The target is a DeoR family transcriptional regulator, possibly just one domain of it.

Target sequence: MELNERQIKAVLYVKERGKITNKEYQEINNTTKKTASRDLSVLVEKEILKQIGETGKGTHYVLIKREPIGDKGDKKET

Starting binder sequence: SMELERLAKKFDTLIALIQNAINRVKSKAGIAVLKSILSNAKEDRAEAKAGKVGEEDLDDYRNFVSKNTKKIAAIEKADQ

Predicted complex (target, then binder):
Amino acid sequence: MELNERQIKAVLYVKERGKITNKEYQEINNTTKKTASRDLSVLVEKEILKQIGETGKGTHYVLIKREPIGDKGDKKET
Amino acid sequence: SMELERLAKKFDTLIALIQNAINRVKSKAGIAVLKSILSNAKEDRAEAKAGKVGEEDLDDYRNFVSKNTKKIAAIEKADQ
Repeated sequence: MELNERQIKAVLYVKERGKITNKEYQEINNTTKKTASRDLSVLVEKEILKQIGETGKGTHYVLIKREPIGDKGDKKET
Repeated sequence: SMELERLAKKFDTLIALIQNAINRVKSKAGIAVLKSILSNAKEDRAEAKAGKVGEEDLDDYRNFVSKNTKKIAAIEKADQ
């Protein structure tokens, strides 16, 4: 799974802050709105982020909270 | 088109400003931001030259150039 440097920074931002908006993505990565929209859509398509909210109403992105890939059959003991 | 060529030239100007600022700014944080803007500006210029920028996107790209021209100046001023 390959993410560009902008997308990696956005994932770290979400881990730290809980969410990211398109405007915040533009600001932390110094991109256009078009690039931010495209990059965020890829993160949603890859099931790394989930879009919360509807058009024009507090739309933001959060981490999909999943077990590491190696744990797909394992129950967490810890 | 004429609008895409003019946009590409605006990106040429922005890229030159960034490259000059990278040569003058001493702050590592400032240089990192400038390099980020530079990388994005080169991608946007390539899209404009390839005709991949629609009419609905022109203002987004123009705003990017204007905003980052001001951001470069702010980075240089803060470095003084």

All the structures and binding effects described here come from computational prediction, not from experiments at the bench.

The first mutant, D60L, underperforms the starting design badly in silico. The binder's Asp60, on helix 3, lies against target Thr32 and Lys33 and hydrogen-bonds to the backbone of Lys33 and Lys34. Leucine cannot make those bonds, which may be why the model finds no convincing complex. The starting design remains the baseline.

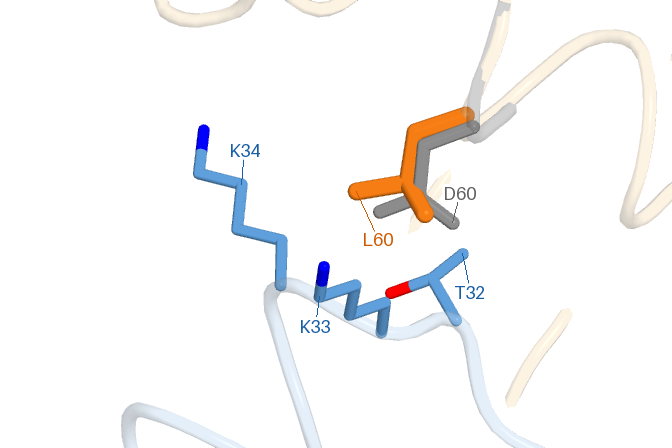
D60L overlaid on the baseline pose, with the old side chain in gray, the new one in orange, and target Thr32, Lys33 and Lys34 in blue. The close-ups each come from a single predicted structure, whose polar contacts are dashed; the description keeps to bonds found in a majority of the models.

With E47K/K52E/D60T, predicted affinity is far lower. Besides replacing Asp60, it puts a positive charge where the binder's Glu47 paired with target Arg38, and alters loop residue Lys52, whose backbone bonded to target Lys34. No reliable pose emerges, and the blame cannot be apportioned.

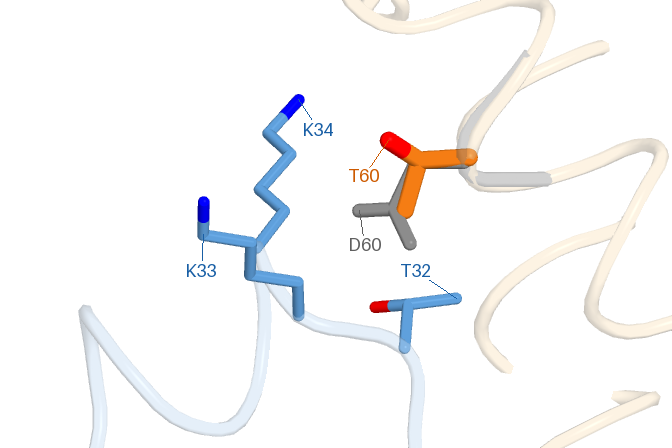
D60T overlaid on the baseline pose, beside target Thr32, Lys33 and Lys34.

D60E is also far inferior by the score. Glutamate keeps the charge but adds a methylene, and the docking becomes uncertain. Charge alone is evidently not enough: the target backbone probably needs the carboxylate at aspartate's reach.

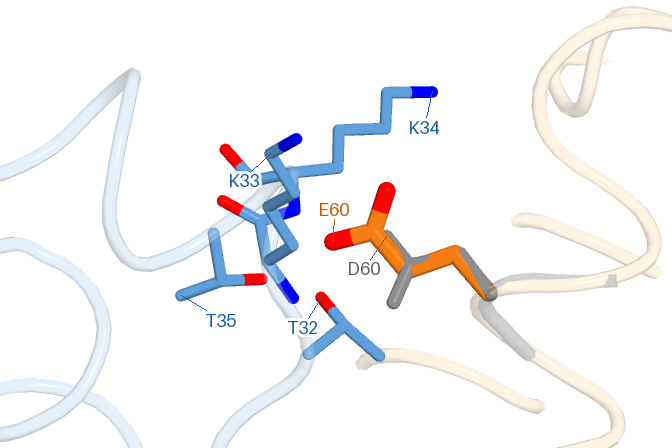
D60E overlaid on the baseline pose, near target Thr32 through Thr35.

I18A underperforms by a wide margin in silico. The binder's Ile18, on helix 1, has no lasting contact with the target, so contacts do not explain why the pose is lost. Trimming it may weaken the binder's own helical packing.

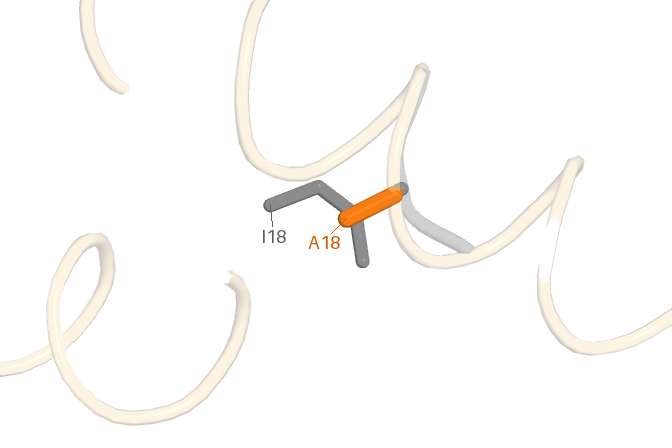
I18A overlaid on the baseline pose, with no target residue close enough to draw.

Predicted affinity falls steeply for E47R/D60G/K71R, which has no dependable pose. In the baseline, these positions supply the salt bridge to target Arg38, the backbone bonds at Lys33 and Lys34, and a hydrogen bond to Asn30. Charge reversal at 47 and removal of the side chain at 60 are both plausible causes.

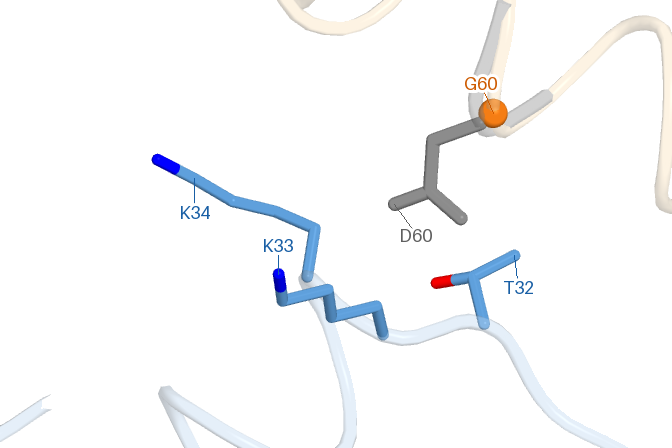
D60G beside target Thr32, Lys33 and Lys34.

E43N/K52L/Y61R is greatly inferior by the score and cannot be placed with confidence. The binder's Glu43 formed a salt bridge with target Arg6, and Tyr61 rested on target Thr32 and Lys34. Dropping an acid and adding an arginine probably suits this basic surface poorly, though the changes, including that at Lys52, are not tested separately.

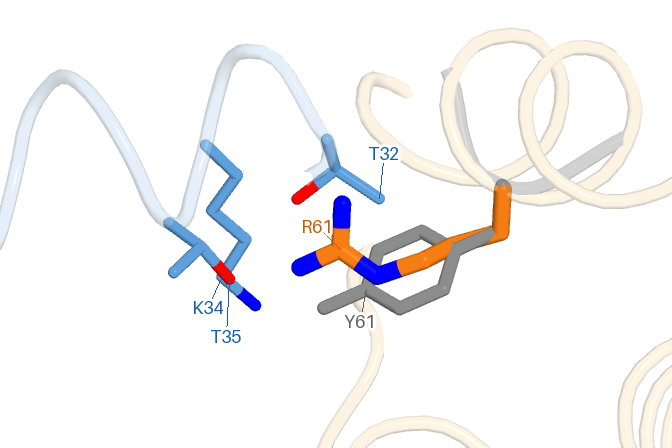
Y61R overlaid on the baseline pose, near target Thr32, Lys34 and Thr35.

For V33E/N40D/E43Y, predicted affinity is again much lower, with no settled pose. The binder's Val33 only grazed target Asn30, but Asn40 hydrogen-bonded to target Arg6 and the backbone of Asn29 and Asn30. Aspartate lacks that amide's donor group, and tyrosine at 43 cannot form the salt bridge, so either could contribute.

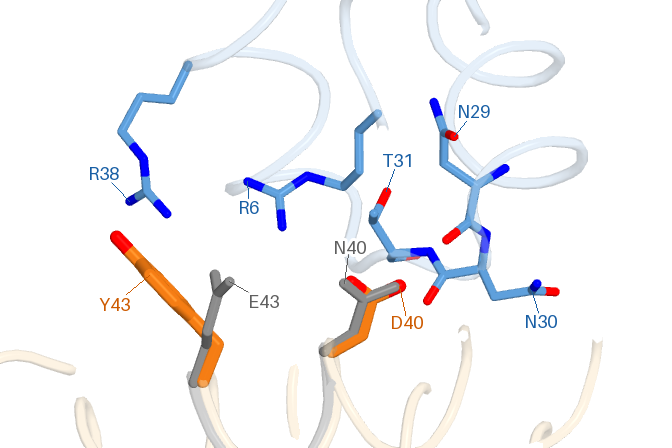
N40D and E43Y overlaid on the baseline pose, among target Arg6, Asn29, Asn30, Thr31 and Arg38.

K67R underperforms heavily in silico. The binder's Lys67, on helix 3, merely brushes target Glu27, and arginine preserves its charge. The contacts offer no explanation for why the complex becomes uncertain.

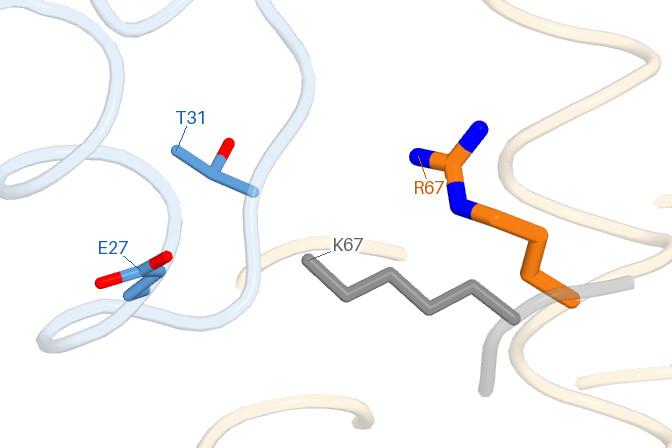
K67R near target Glu27 and Thr31.

D60S gives a far lower predicted affinity and no trustworthy pose. Serine can hydrogen-bond, but it is short and neutral. Together with leucine and glutamate, it suggests that this site needs both the length and the carboxylate of aspartate.

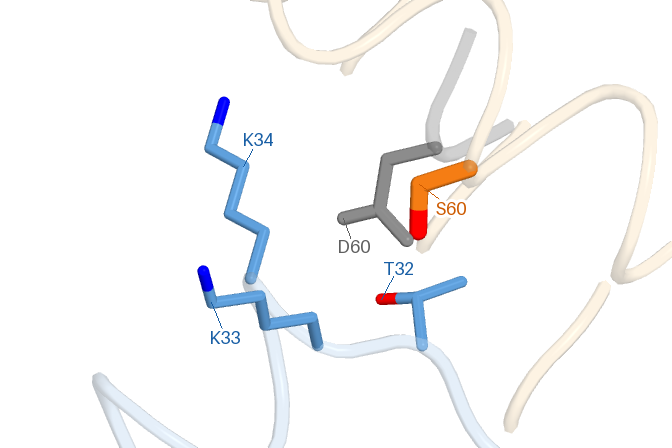
D60S beside target Thr32, Lys33 and Lys34.

By the score, D57E/D60H/F64N is far inferior. On helix 3, Asp57 packed against target Lys34 and paired with its charge, while Phe64 covered target Thr31 and Thr32. The mutant lengthens the first and removes the ring of the second, but replacing Asp60 might alone account for its failure to dock convincingly.

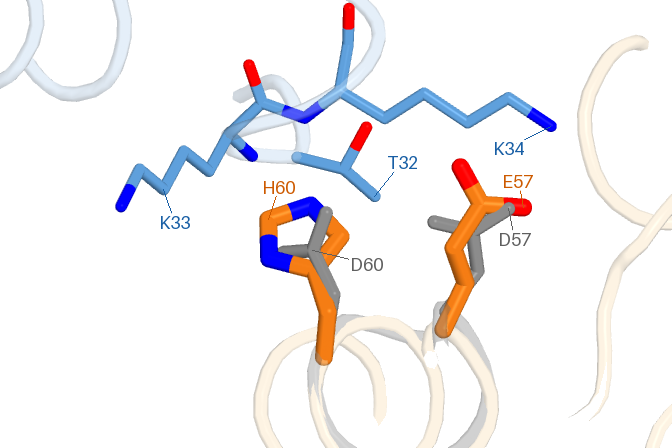
D60H and D57E overlaid on the baseline pose, beside target Thr32, Lys33 and Lys34.

E43P underperforms in silico. The salt bridge to target Arg6 disappears, and so do the contacts of binder Glu47 with target Arg38 and of binder Lys52 and Tyr61 with target Lys34. A new bond from the binder's Lys71 to the backbone of target Glu27 does not compensate. Beyond removing the charge, proline may distort helix 2.

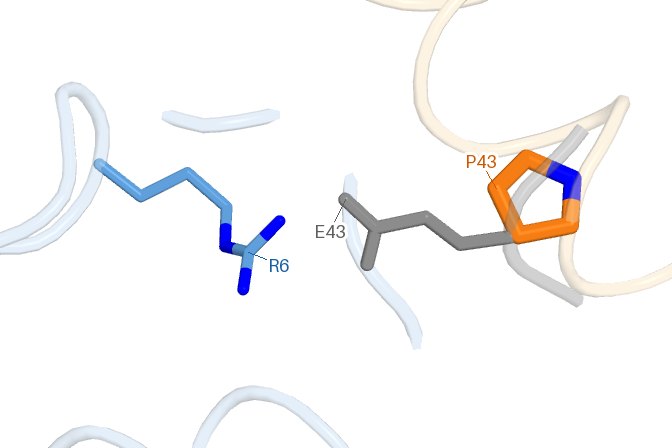
E43P opposite target Arg6.

S27D/D44L/N68M outperforms the starting design in silico and becomes the baseline. The binder's Leu44 packs against target Thr32, which aspartate had hardly reached. Met68 likewise turns a glancing contact with target Asn30 into real packing, and the binder's Lys71 now leans on Asn30 too. Loop position 27 makes no steady contact before or after. Closer packing is a reasonable explanation, though no single change can claim it.

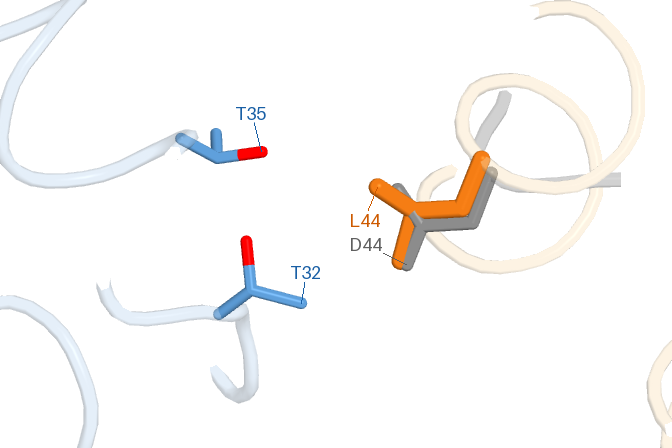
D44L beside target Thr32 and Thr35.

Predicted affinity is higher with S36Q, which is carried forward. Serine on helix 2 scarcely reached target Asn29. Glutamine lies against that residue and hydrogen-bonds to its backbone and to Asn30. The longer side chain appears to bridge a gap, delivering an amide to a polar patch that can use it.

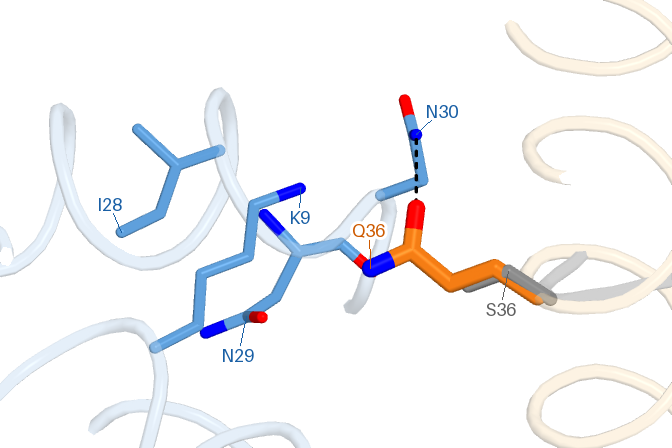
S36Q among target Lys9, Ile28, Asn29 and Asn30.

V33T is essentially level with the baseline by the score and is not kept. Threonine is about the size of valine and, like it, only skims target Asn30. Its hydroxyl gains no bond to the target.

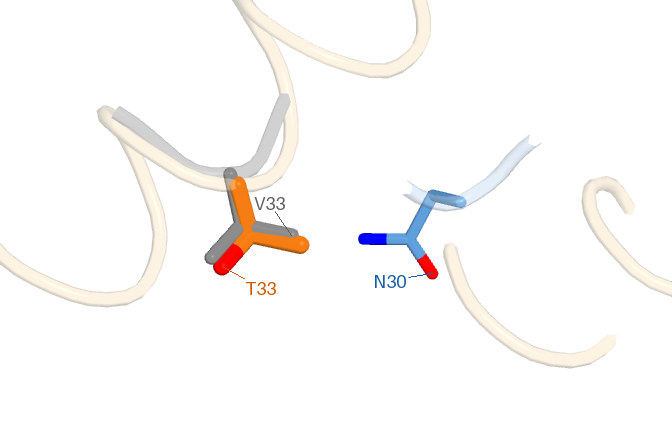
V33T near target Asn30.

K28A/L44D/V53I is superior by the score and becomes the baseline. Binder positions 28 and 53 have no steady target contact, and restoring Asp44 gives up leucine's packing on target Thr32, so that leucine is dispensable here. The gains appear elsewhere: binder Gln36 bonds to the backbone of target Ile28, Tyr61 packs on target Thr32, and Phe64 on target Asn30, while Asp60 loses its packing on Thr32. The binder may be seating a little differently, but which change is responsible is unclear.

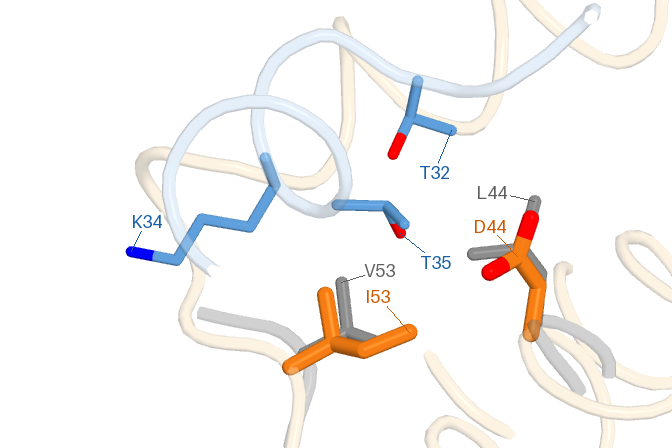
L44D and V53I, with target Thr32, Lys34 and Thr35.

V33E/Q36S/M68N has a much lower predicted affinity and no credible pose. It undoes Gln36's bonds around target Asn29 and Met68's packing on target Asn30. Yet the starting design docks with serine and asparagine at these positions, so the glutamate at binder position 33 may also be at fault.

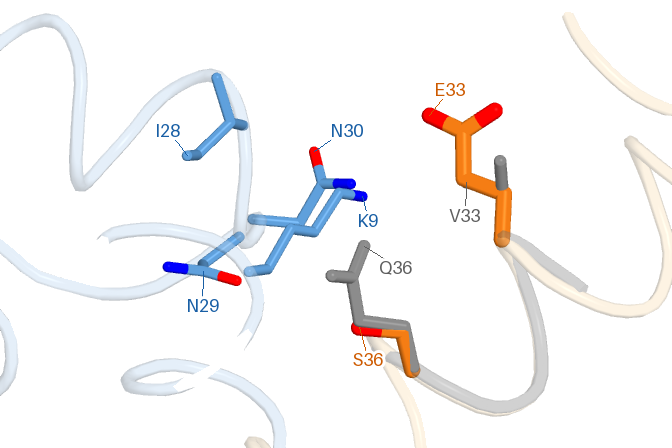
Q36S and V33E overlaid on the baseline pose, near target Lys9, Ile28, Asn29 and Asn30.

In silico, E43V underperforms severely. Valine makes no lasting target contact, and the salt bridge to target Arg6 is gone. Since proline also does poorly here, the missing carboxylate is the likely common cause.

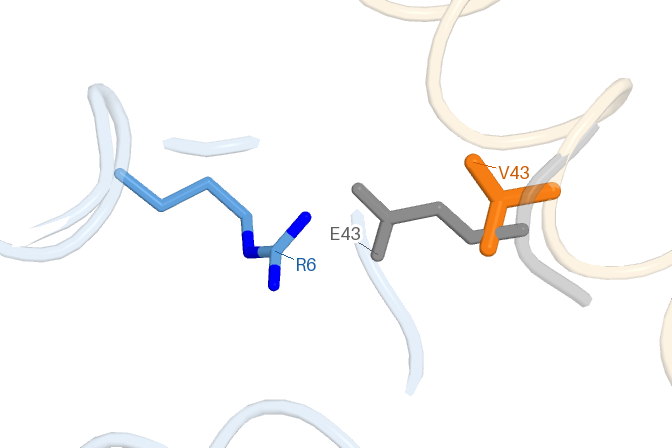
E43V opposite target Arg6.

N40I is far inferior by the score, and its placement is unreliable. Isoleucine is similar in size to asparagine but cannot hydrogen-bond to target Arg6 or the backbone of Asn29 and Asn30. It probably leaves those polar groups covered but without partners.

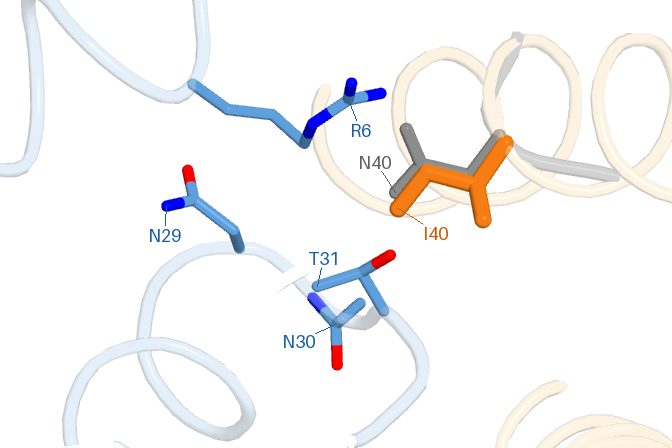
N40I overlaid on the baseline pose, among target Arg6, Asn29, Asn30 and Thr31.

With D44W, predicted affinity drops sharply. Where aspartate made only slight contact, tryptophan packs on target Thr31, Thr32 and Thr35 and hydrogen-bonds to Thr35. However, the binder's Gln36 loses its bond to the backbone of target Ile28, and Asp60 loses both its backbone bond to target Lys33 and its packing there. A site that takes aspartate or leucine seems too tight for an indole, whose new contacts come at the expense of more valuable ones.

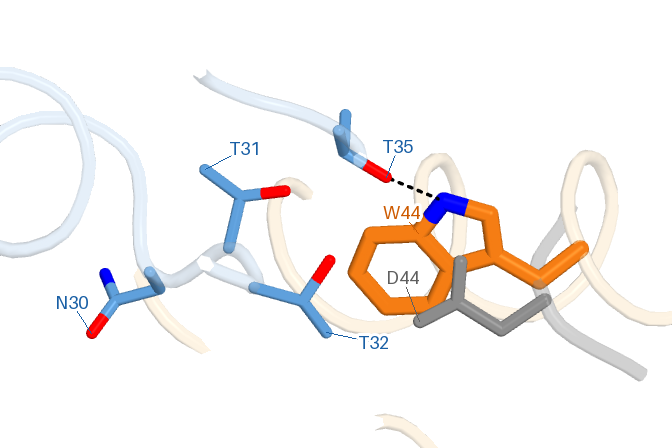
D44W beside target Asn30, Thr31, Thr32 and Thr35.

The best design overall carries S27D/K28A/S36Q/V53I/N68M. It far outperforms the starting design in silico, and its interface is predicted with confidence.

Final binder sequence: SMELERLAKKFDTLIALIQNAINRVKDAAGIAVLKQILSNAKEDRAEAKAGKIGEEDLDDYRNFVSKMTKKIAAIEKADQ

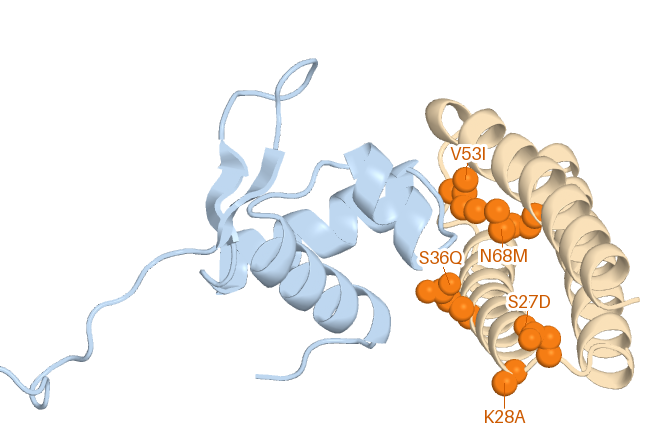
The final complex, with the target in pale blue, the binder in pale orange, and the side chains that differ from the start as orange spheres.

The predictions favor a binder whose helices 2 and 3 grip the target from Ile28 to Lys34, hydrogen-bonding to its backbone while acids meet the surrounding basic residues. Single changes give the clearest support to four binder positions: aspartate at 60 for the backbone of target Lys33 and Lys34, asparagine at 40 for target Arg6 and the Asn29–Asn30 backbone, glutamine at 36 for target Ile28 through Asn30, and glutamate at 43 for target Arg6. The binder's Glu47 and Asp57 add salt bridges to target Arg38 and Lys34, while its Ile37, Tyr61, Phe64, Met68 and Lys71 pack around target Asn30, Thr31, Thr32 and Lys34, though none of these is tested alone.

The predictions argue against replacing Asp60, even with glutamate, against nonpolar side chains at 40 or 43, and against tryptophan's bulk at 44. They also favor keeping the binder's Ile18 and Lys67, although neither has an obvious role in contacting the target.